# Antibody Fv design against a RelE/StbE family toxin

The target is an addiction module toxin of the RelE/StbE family, from Candidatus Nomurabacteria.

Target sequence: MLSIIESKKYKKSLKLYMQNKNFDVSKLEKIIELIQKRIPLDAKYHDHKLKGQLEGIRECHIYPNILLLYKILDKELILLLVDIGSHPKFF

Starting Fv, with heavy (HC) and light (LC) chains each numbered sequentially: VH: QVQLKQSGAELVRPGASVKLSCKASGYTFTKHYVNWLKKRPGQGLEWIARIFPGGGFIYYNENFKDKATLTAEKSSSNVYMQLSSLTSEDSAVYFCARYGDDDGEDDIEAIDVWGTGTTVTVSS VL: DIVMTQSQKFMSTSGGDRVSITCKTSQNVEDDLAWFQQKPGQSPKLLIYSASNRYTGVSDRFTGSGSGTEFIFTISYAQSEDLADYFCHQDLVLPWTFGAGTKLELK

The two are predicted to dock like this:
């Protein structure tokens, strides 16, 4: 089971989304739990590796338009939560 | 003034459940994590879990996921922790504590305000 | 889980001396380390956060230093009101963990 590091960007972004009445945090809780336990994500989450300057980072969809960016540090057994945001924020 | 007031001492039987409360005042309740911690004599503090009351987002220490359940009530600015299936190892002082990283004051990333503590004694 | 080790369980002071308490972590916690004071029958109080930053209202007699895996908390001129339990805390890696504490006693 992975330990979790929350980046400052992730923490600030998440607090903004949690103020939104339409953001169901339980979806994020489930995704994080699955990743933390190294359980493969369902295809509907569109989990994949990023390339270029974001190499080593993975993305998945909390909602079709809201992404979780994360990284697994295999040696340290750490799930690094990098950021959360809409697609234009990252691409 | 930021304060966390906790419910009074509990004397309970093995196998029972207890619900501890933590009343927040003096700050925007929905914008700060509240943590729960366990202190037994001769041991270091154990971090149980935290909740973000604004969204209900909860992280449990895996060691406590089958023991503790956190809830928050925004209307009363209360956080609750229910402890189930009590044993003598659950006898401890339990603290709630605020994490100080908020929207306008990003200088303090730490547990900055602690509750008064609640002693739970599980009779044998 | 990150193990936080305070090798000295007890430390003694006769008053007016310099006291240093160490905290070692089992892996790198960067500077996400805090120091707390707890007196008997009271709740803990934050003294130092982010390894070296003094919390509001904390005397400049209290200092923190270190990074990574080794941290030092120092009282430059110990006073009777400083007799307490002192413990470190890391808040980088979930689950968060604490040192077992160092009790400062009067000689």
């Amino acid at each position: 089971m992975l330990s979790i590091i929350e980046s400052k960007k992730y923490k600030k972004s998440l607090k903004l989304y949690m103020q939104n009445k339409n953001f169901d945090v339980s979806k994020l809780e489930k995704i994080i739990e699955l990743i933390q336990k190294r359980i493969p994500l369902d295809a509907k989450y569109h989990d994949h590796k990023l390339k270029g300057q974001l190499e080593g980072i993975r993305e998945c969809h909390i909602y079709p338009n809201i992404l979780l960016l994360y990284k697994i540090l295999d040696k340290e057994l750490i799930l690094l939560l990098v950021d959360i945001g809409s697609h234009p924020k990252f691409f | 003034q930021v304060q966390l007031k906790q419910s009074g001492a509990e004397l309970v039987r093995p196998g029972a459940s207890v619900k501890l409360s933590c009343k927040a005042s003096g700050y925007t309740f929905t914008k700060h994590y509240v943590n729960w911690l366990k202190k037994r004599p001769g041991q270091g503090l154990e971090w149980i879990a935290r909740i973000f009351p604004g969204g209900g987002f909860i992280y449990y220490n895996e060691n406590f996921k089958d023991k503790a359940t956190l809830t928050a009530e925004k209307s009363s600015s209360n956080v609750y922790m229910q402890l189930s299936s009590l044993t003598s190892e659950d006898s401890a002082v339990y603290f709630c504590a605020r994490y100080g990283d908020d929207d306008g004051e990003d200088d303090i990333e730490a547990i900055d305000v602690w509750g008064t503590g609640t002693t739970v004694t599980v009779s044998s | 889980d990150i193990v936080m080790t305070q090798s000295q369980k007890f430390m003694s002071t006769s008053g007016g001396d310099r006291v240093s308490i160490t905290c070692k972590t089992s892996q790198n916690v960067e500077d996400d380390l805090a120091w707390f004071q707890q007196k008997p029958g009271q709740s803990p109080k934050l003294l130092i956060y982010s390894a070296s930053n003094r919390y509001t209202g904390v005397s400049d007699r209290f200092t923190g230093s270190g990074s990574g895996t080794e941290f030092i908390f120092t009282i430059s001129y110990a006073q009777s009101e400083d007799l307490a339990d002192y413990f470190c805390h890391q808040d980088l890696v979930l689950p968060w963990t604490f040192g077992a504490g160092t009790k400062l006693e009067l000689k």

All structures and effects described here come from computational predictions evaluated at the binding interface, not from measurements.

## CDR-H2, CDR-L3 and the charged contacts

The first step, HC I58L/Y59E, is predicted to bind far worse than the starting design, which remains the template. In CDR-H2, Ile58 hydrogen-bonds through its backbone to target Glu29, and Tyr59 rests against target Ile4. The variant has no reliable pose. A carboxylate may be a poor neighbour for Ile4, but the two substitutions cannot be judged separately.

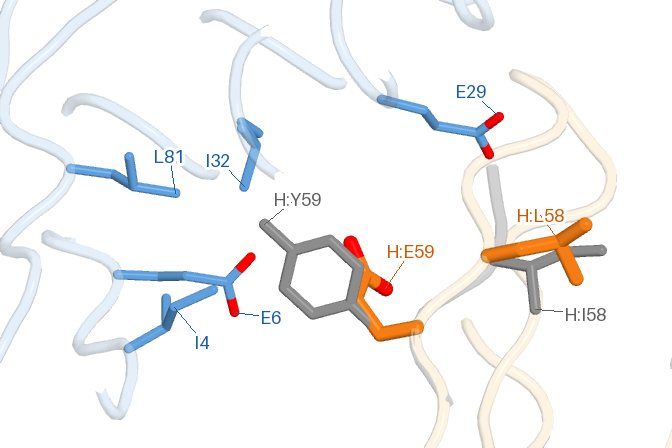
HC I58L/Y59E overlaid on the template's pose near target Ile4 and Glu29, with old side chains gray, new ones orange and target residues blue. Each close-up shows one of several predicted models, with close polar atoms joined by dashes; the text follows the consensus of the predictions, so the two can differ.

With LC L94K, predicted affinity is much lower. Leu94 in CDR-L3 forms a backbone-to-backbone hydrogen bond with target Ile4 and packs against Ile4 and Glu6. Lysine might seem a match for Glu6, yet the complex cannot be placed with confidence, suggesting that nonpolar packing matters more here.

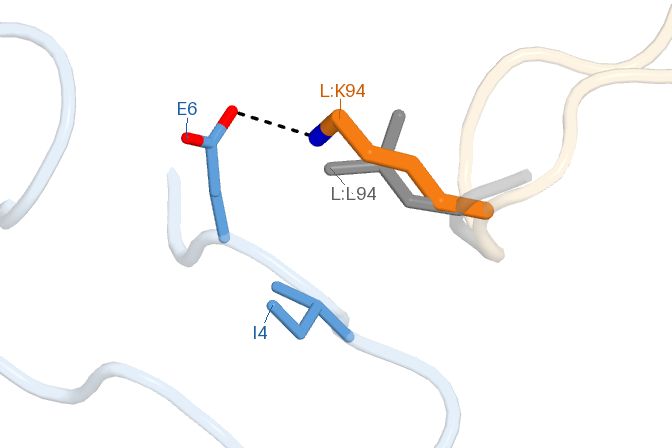
LC L94K beside target Ile4 and Glu6.

HC F52I is far inferior by the score. Phe52 in CDR-H2 lies across target Lys15 and Met18, whereas the shorter isoleucine reaches only Met18. The pose shifts, breaking the contacts of HC Ile58, Glu62 and Glu109 with target Glu29, Met1 and Lys11, respectively. A new hydrogen bond from HC Tyr99 to target Lys11 and a salt bridge from LC Asp32 to target Lys8 evidently do not compensate.

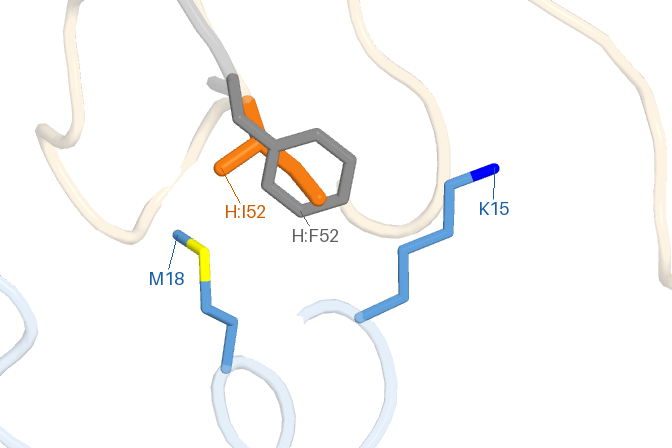
HC F52I with target Lys15 and Met18.

In CDR-H3, HC D101A/D102F is predicted to be very damaging. Asp101 forms a salt bridge with target Lys15, while Asp102 has no consistent partner, and the variant yields no dependable pose. Removing two negative charges near a lysine-rich helix is a plausible cause, though the added phenylalanine could also contribute.

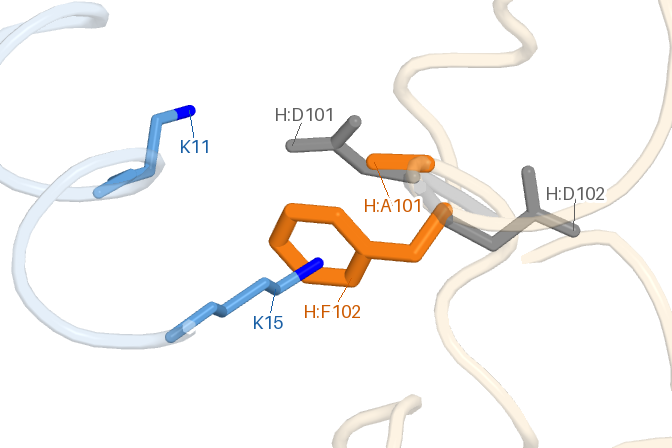
HC D101A/D102F overlaid on the template's pose near target Lys11 and Lys15.

The next step, HC R50E, sharply lowers predicted affinity. Arg50 in CDR-H2 makes a salt bridge with target Glu6. Reversing its charge probably turns attraction into repulsion, and no convincing binding mode emerges.

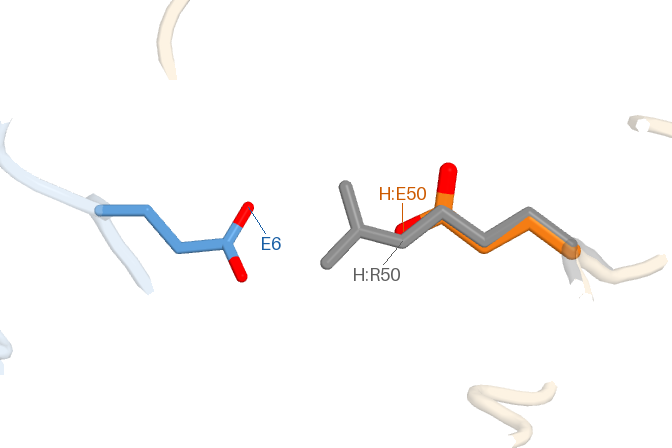
HC R50E overlaid on the template's pose at target Glu6.

## Packing on the N-terminal strand and the Lys15 helix

LC L94F is predicted to bind worse. Phenylalanine keeps both the backbone bond to target Ile4 and the packing on Ile4 and Glu6. The contacts do not explain the loss, though the ring may fit less comfortably than leucine.

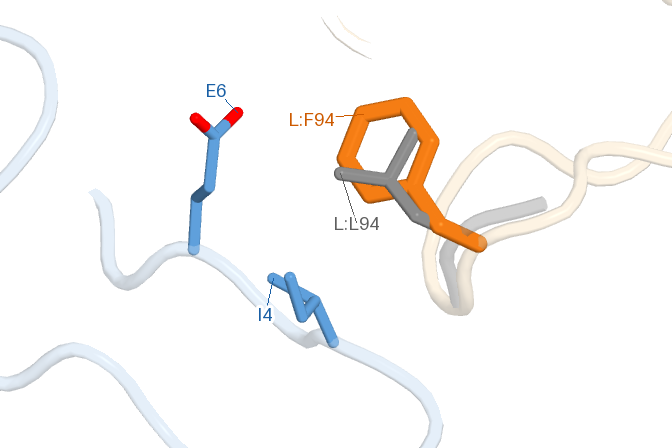
LC L94F against target Ile4 and Glu6.

For HC Y59F, predicted affinity falls steeply. The ring still sits on target Ile4, and only the hydroxyl is gone. That group therefore seems important, although no lost contact accounts for the effect.

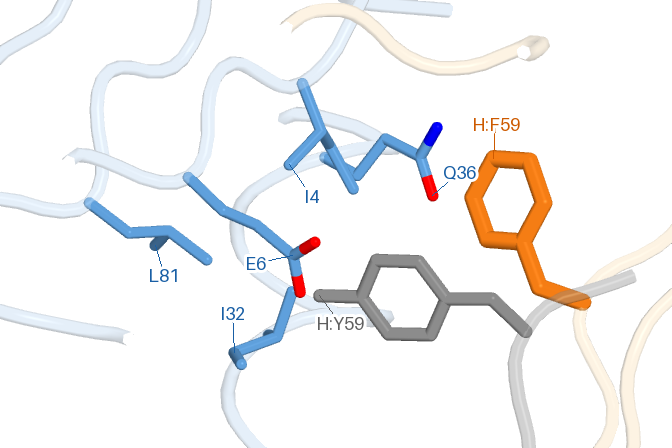
HC Y59F among target Ile4, Ile32 and Gln36.

HC F52Y is superior by the score and becomes the template. Tyrosine preserves the packing on target Lys15 and Met18, and elsewhere HC Glu109 gains a salt bridge with target Lys8. Together with the isoleucine result, this suggests that the site favors a ring broad enough to cover both side chains. The hydroxyl has no evident partner.

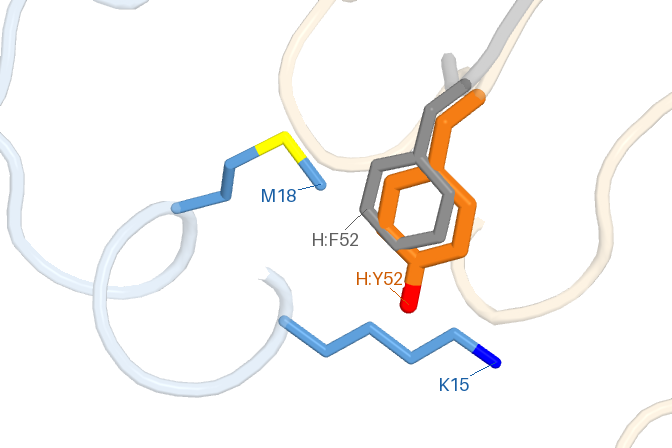
HC F52Y against target Lys15 and Met18.

On this template, LC L94I is predicted to be strongly damaging. The local contacts with target Ile4 and Glu6 survive, but two salt bridges disappear: HC Lys65 to target Glu33, and HC Glu109 to target Lys8. Branching nearer the backbone may subtly alter how the Fv sits. With phenylalanine also inferior, leucine's shape appears to matter beyond its hydrophobicity.

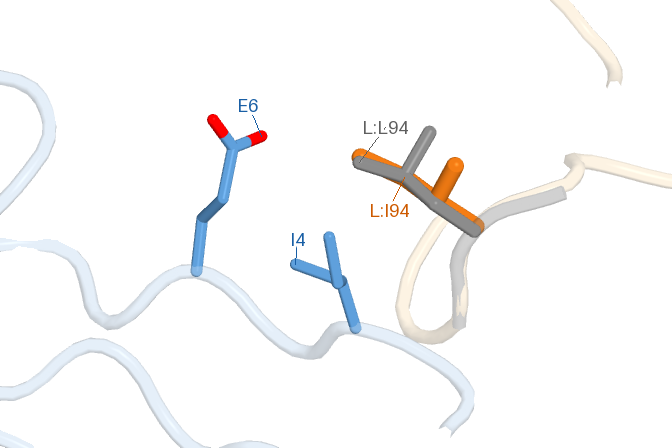
LC L94I beside target Ile4 and Glu6.

## CDR-H2 and the helical face

HC G55S with LC L33V is predicted to bind better, and both substitutions enter the template. Gly55 in CDR-H2 only grazes target Met18 and Val25, while serine packs against Met18. HC Tyr59 also gains packing on target Gln36. LC position 33, in CDR-L1, has no stable target contact before or after. Serine is thus the likelier contributor, but it is not tested alone.

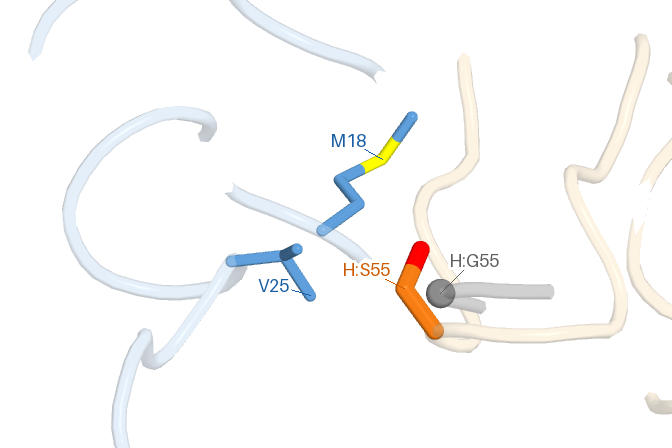
HC G55S near target Met18 and Val25.

HC F57I gives a much lower predicted affinity. Phe57 in CDR-H2 nestles among target Leu14, Met18, Val25, Leu28 and Glu29, a largely hydrophobic patch on the helices. Isoleucine presumably cannot fill that space, and the pose becomes uncertain.

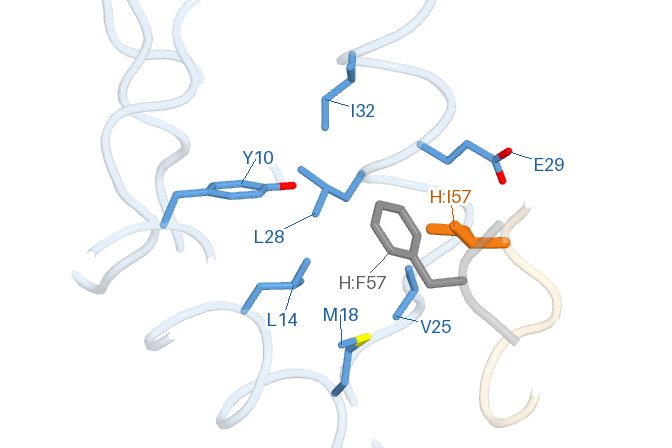
HC F57I among target Leu14, Met18, Val25, Leu28 and Glu29.

HC Y52I/Y59D is far inferior by the score. It removes the ring covering target Lys15 and Met18, along with Tyr59, which now packs on target Ile4 and Gln36 and hydrogen-bonds to Gln36. No trustworthy pose results. Earlier single substitutions show both positions to be sensitive, so either could be responsible.

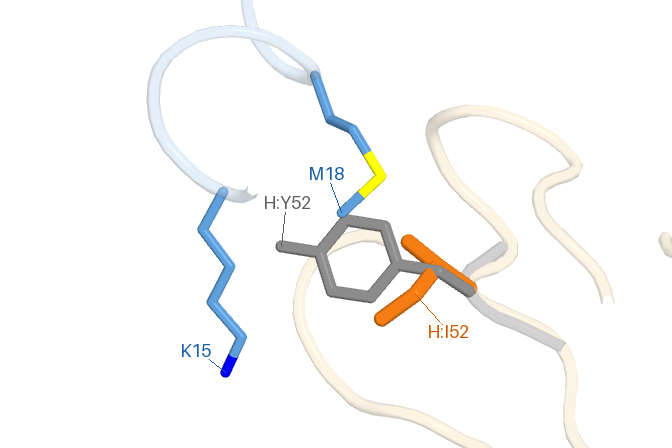
HC Y52I overlaid on the template's pose at target Lys15 and Met18.

## Contacts across the heavy-chain loops and CDR-L3

HC E109D is predicted to be tolerated, with no real gain, so the template keeps glutamate. Glu109 in CDR-H3 forms a salt bridge with target Lys11, while the shorter aspartate finds no lasting partner. That particular bridge appears dispensable as long as the charge remains.

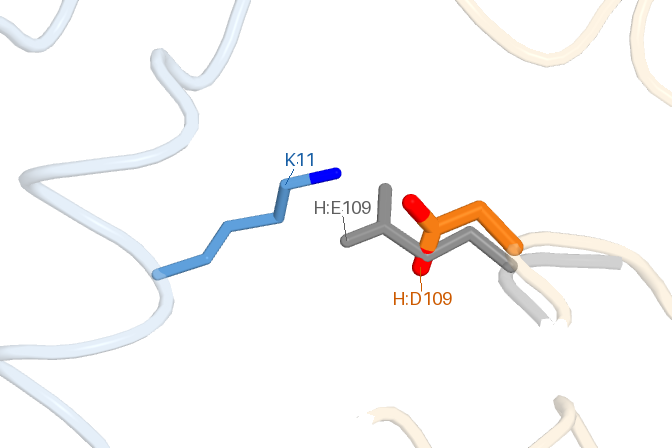
HC E109D near target Lys11.

Predicted affinity is higher with HC I58K, which joins the template. The backbone hydrogen bond to target Glu29 is unchanged, and no new contact explains the gain. A positive charge near Glu29 may help at longer range, but no salt bridge is seen.

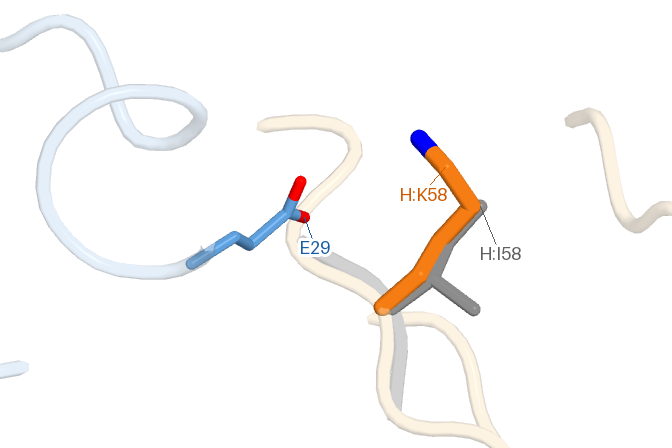
HC I58K beside target Glu29.

HC Y33R/G56N is predicted to bind far worse. Tyr33 in CDR-H1 lightly brushes target Leu14 and Met18, and Gly56 in CDR-H2 just reaches target Val25 and Glu29. The variant lacks a credible pose. Arginine may clash with the nearby target lysines, or the loop may need glycine's flexibility; this step cannot distinguish the two.

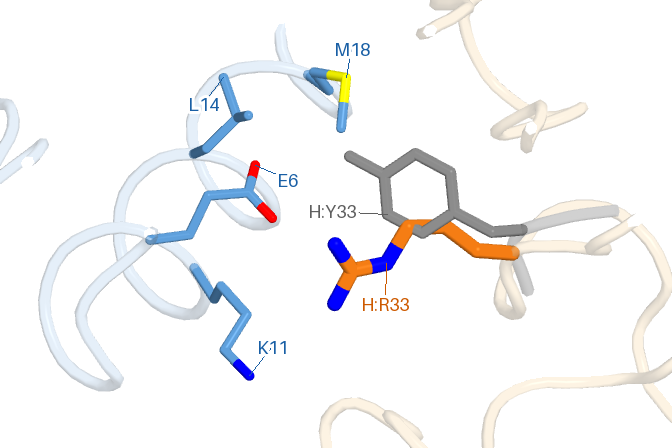
HC Y33R near target Lys11, Leu14 and Met18.

HC K31R leaves predicted affinity about the same and is not kept. Lys31 in CDR-H1 makes only glancing contact with target Lys15. Arginine retains the charge and adds an equally faint touch on target Gln19, as might be expected at the rim of an interface.

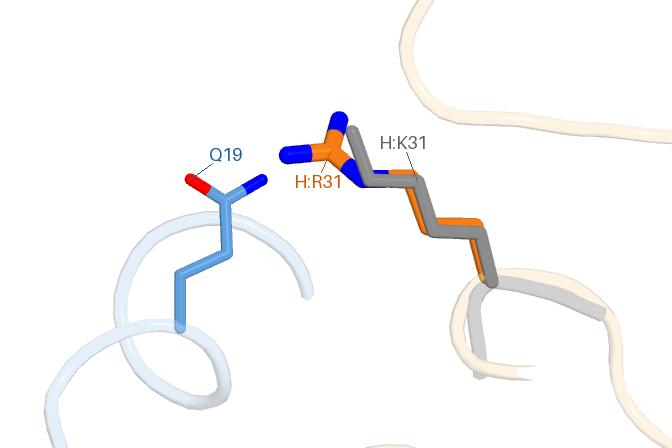
HC K31R near target Gln19.

HC Y99I with LC W96Y is neutral by the score, and the template stands. Neither original residue, in CDR-H3 and CDR-L3 respectively, contacts the target consistently. Ile99 stays out of contact and Tyr96 merely skims target Glu6, which fits the lack of change.

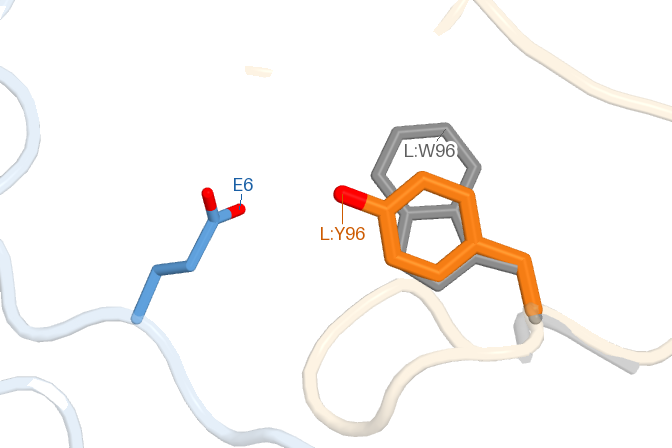
LC W96Y near target Glu6.

## What the target wants from a binder

The best design carries HC F52Y/G55S/I58K and LC L33V. It has a confidently modelled interface and is predicted to bind far better than the start.

Final sequence: VH: QVQLKQSGAELVRPGASVKLSCKASGYTFTKHYVNWLKKRPGQGLEWIARIYPGSGFKYYNENFKDKATLTAEKSSSNVYMQLSSLTSEDSAVYFCARYGDDDGEDDIEAIDVWGTGTTVTVSS VL: DIVMTQSQKFMSTSGGDRVSITCKTSQNVEDDVAWFQQKPGQSPKLLIYSASNRYTGVSDRFTGSGSGTEFIFTISYAQSEDLADYFCHQDLVLPWTFGAGTKLELK

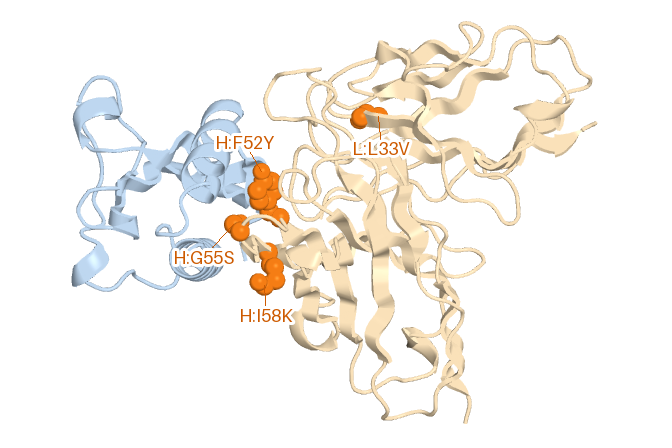
The final complex, with the target pale blue, the binder pale orange and side chains that differ from the start shown as orange spheres.

The predictions favor aromatic residues along CDR-H2. HC Phe57 fills the patch around target Leu14, Met18, Val25 and Leu28, HC Tyr52 covers target Lys15 and Met18, and HC Tyr59, with its hydroxyl intact, spans target Ile4 and Gln36. Lysine is preferred to isoleucine at HC 58, whose backbone bonds to target Glu29. Serine at HC 55 adds packing on Met18, though its benefit is seen only alongside LC Val33.

On the target's N-terminal strand, the models favor leucine at LC 94 against Ile4, with LC Leu92 and Val93 resting on Ile5, and arginine at HC 50 opposite Glu6. An acidic CDR-H3 also seems to suit the target's lysines, although the HC Glu109 bridge can be lost and the HC Asp101 bridge is absent from the final interface.

The predictions argue against isoleucine at HC 52 or 57, charge reversal at HC 50, and the replacements tried at HC 59 and LC 94, even conservative ones. HC D101A/D102F and HC Y33R/G56N are disfavored as pairs. The substitutions tried at HC 31, HC 99 and LC 96 offer no predicted gain.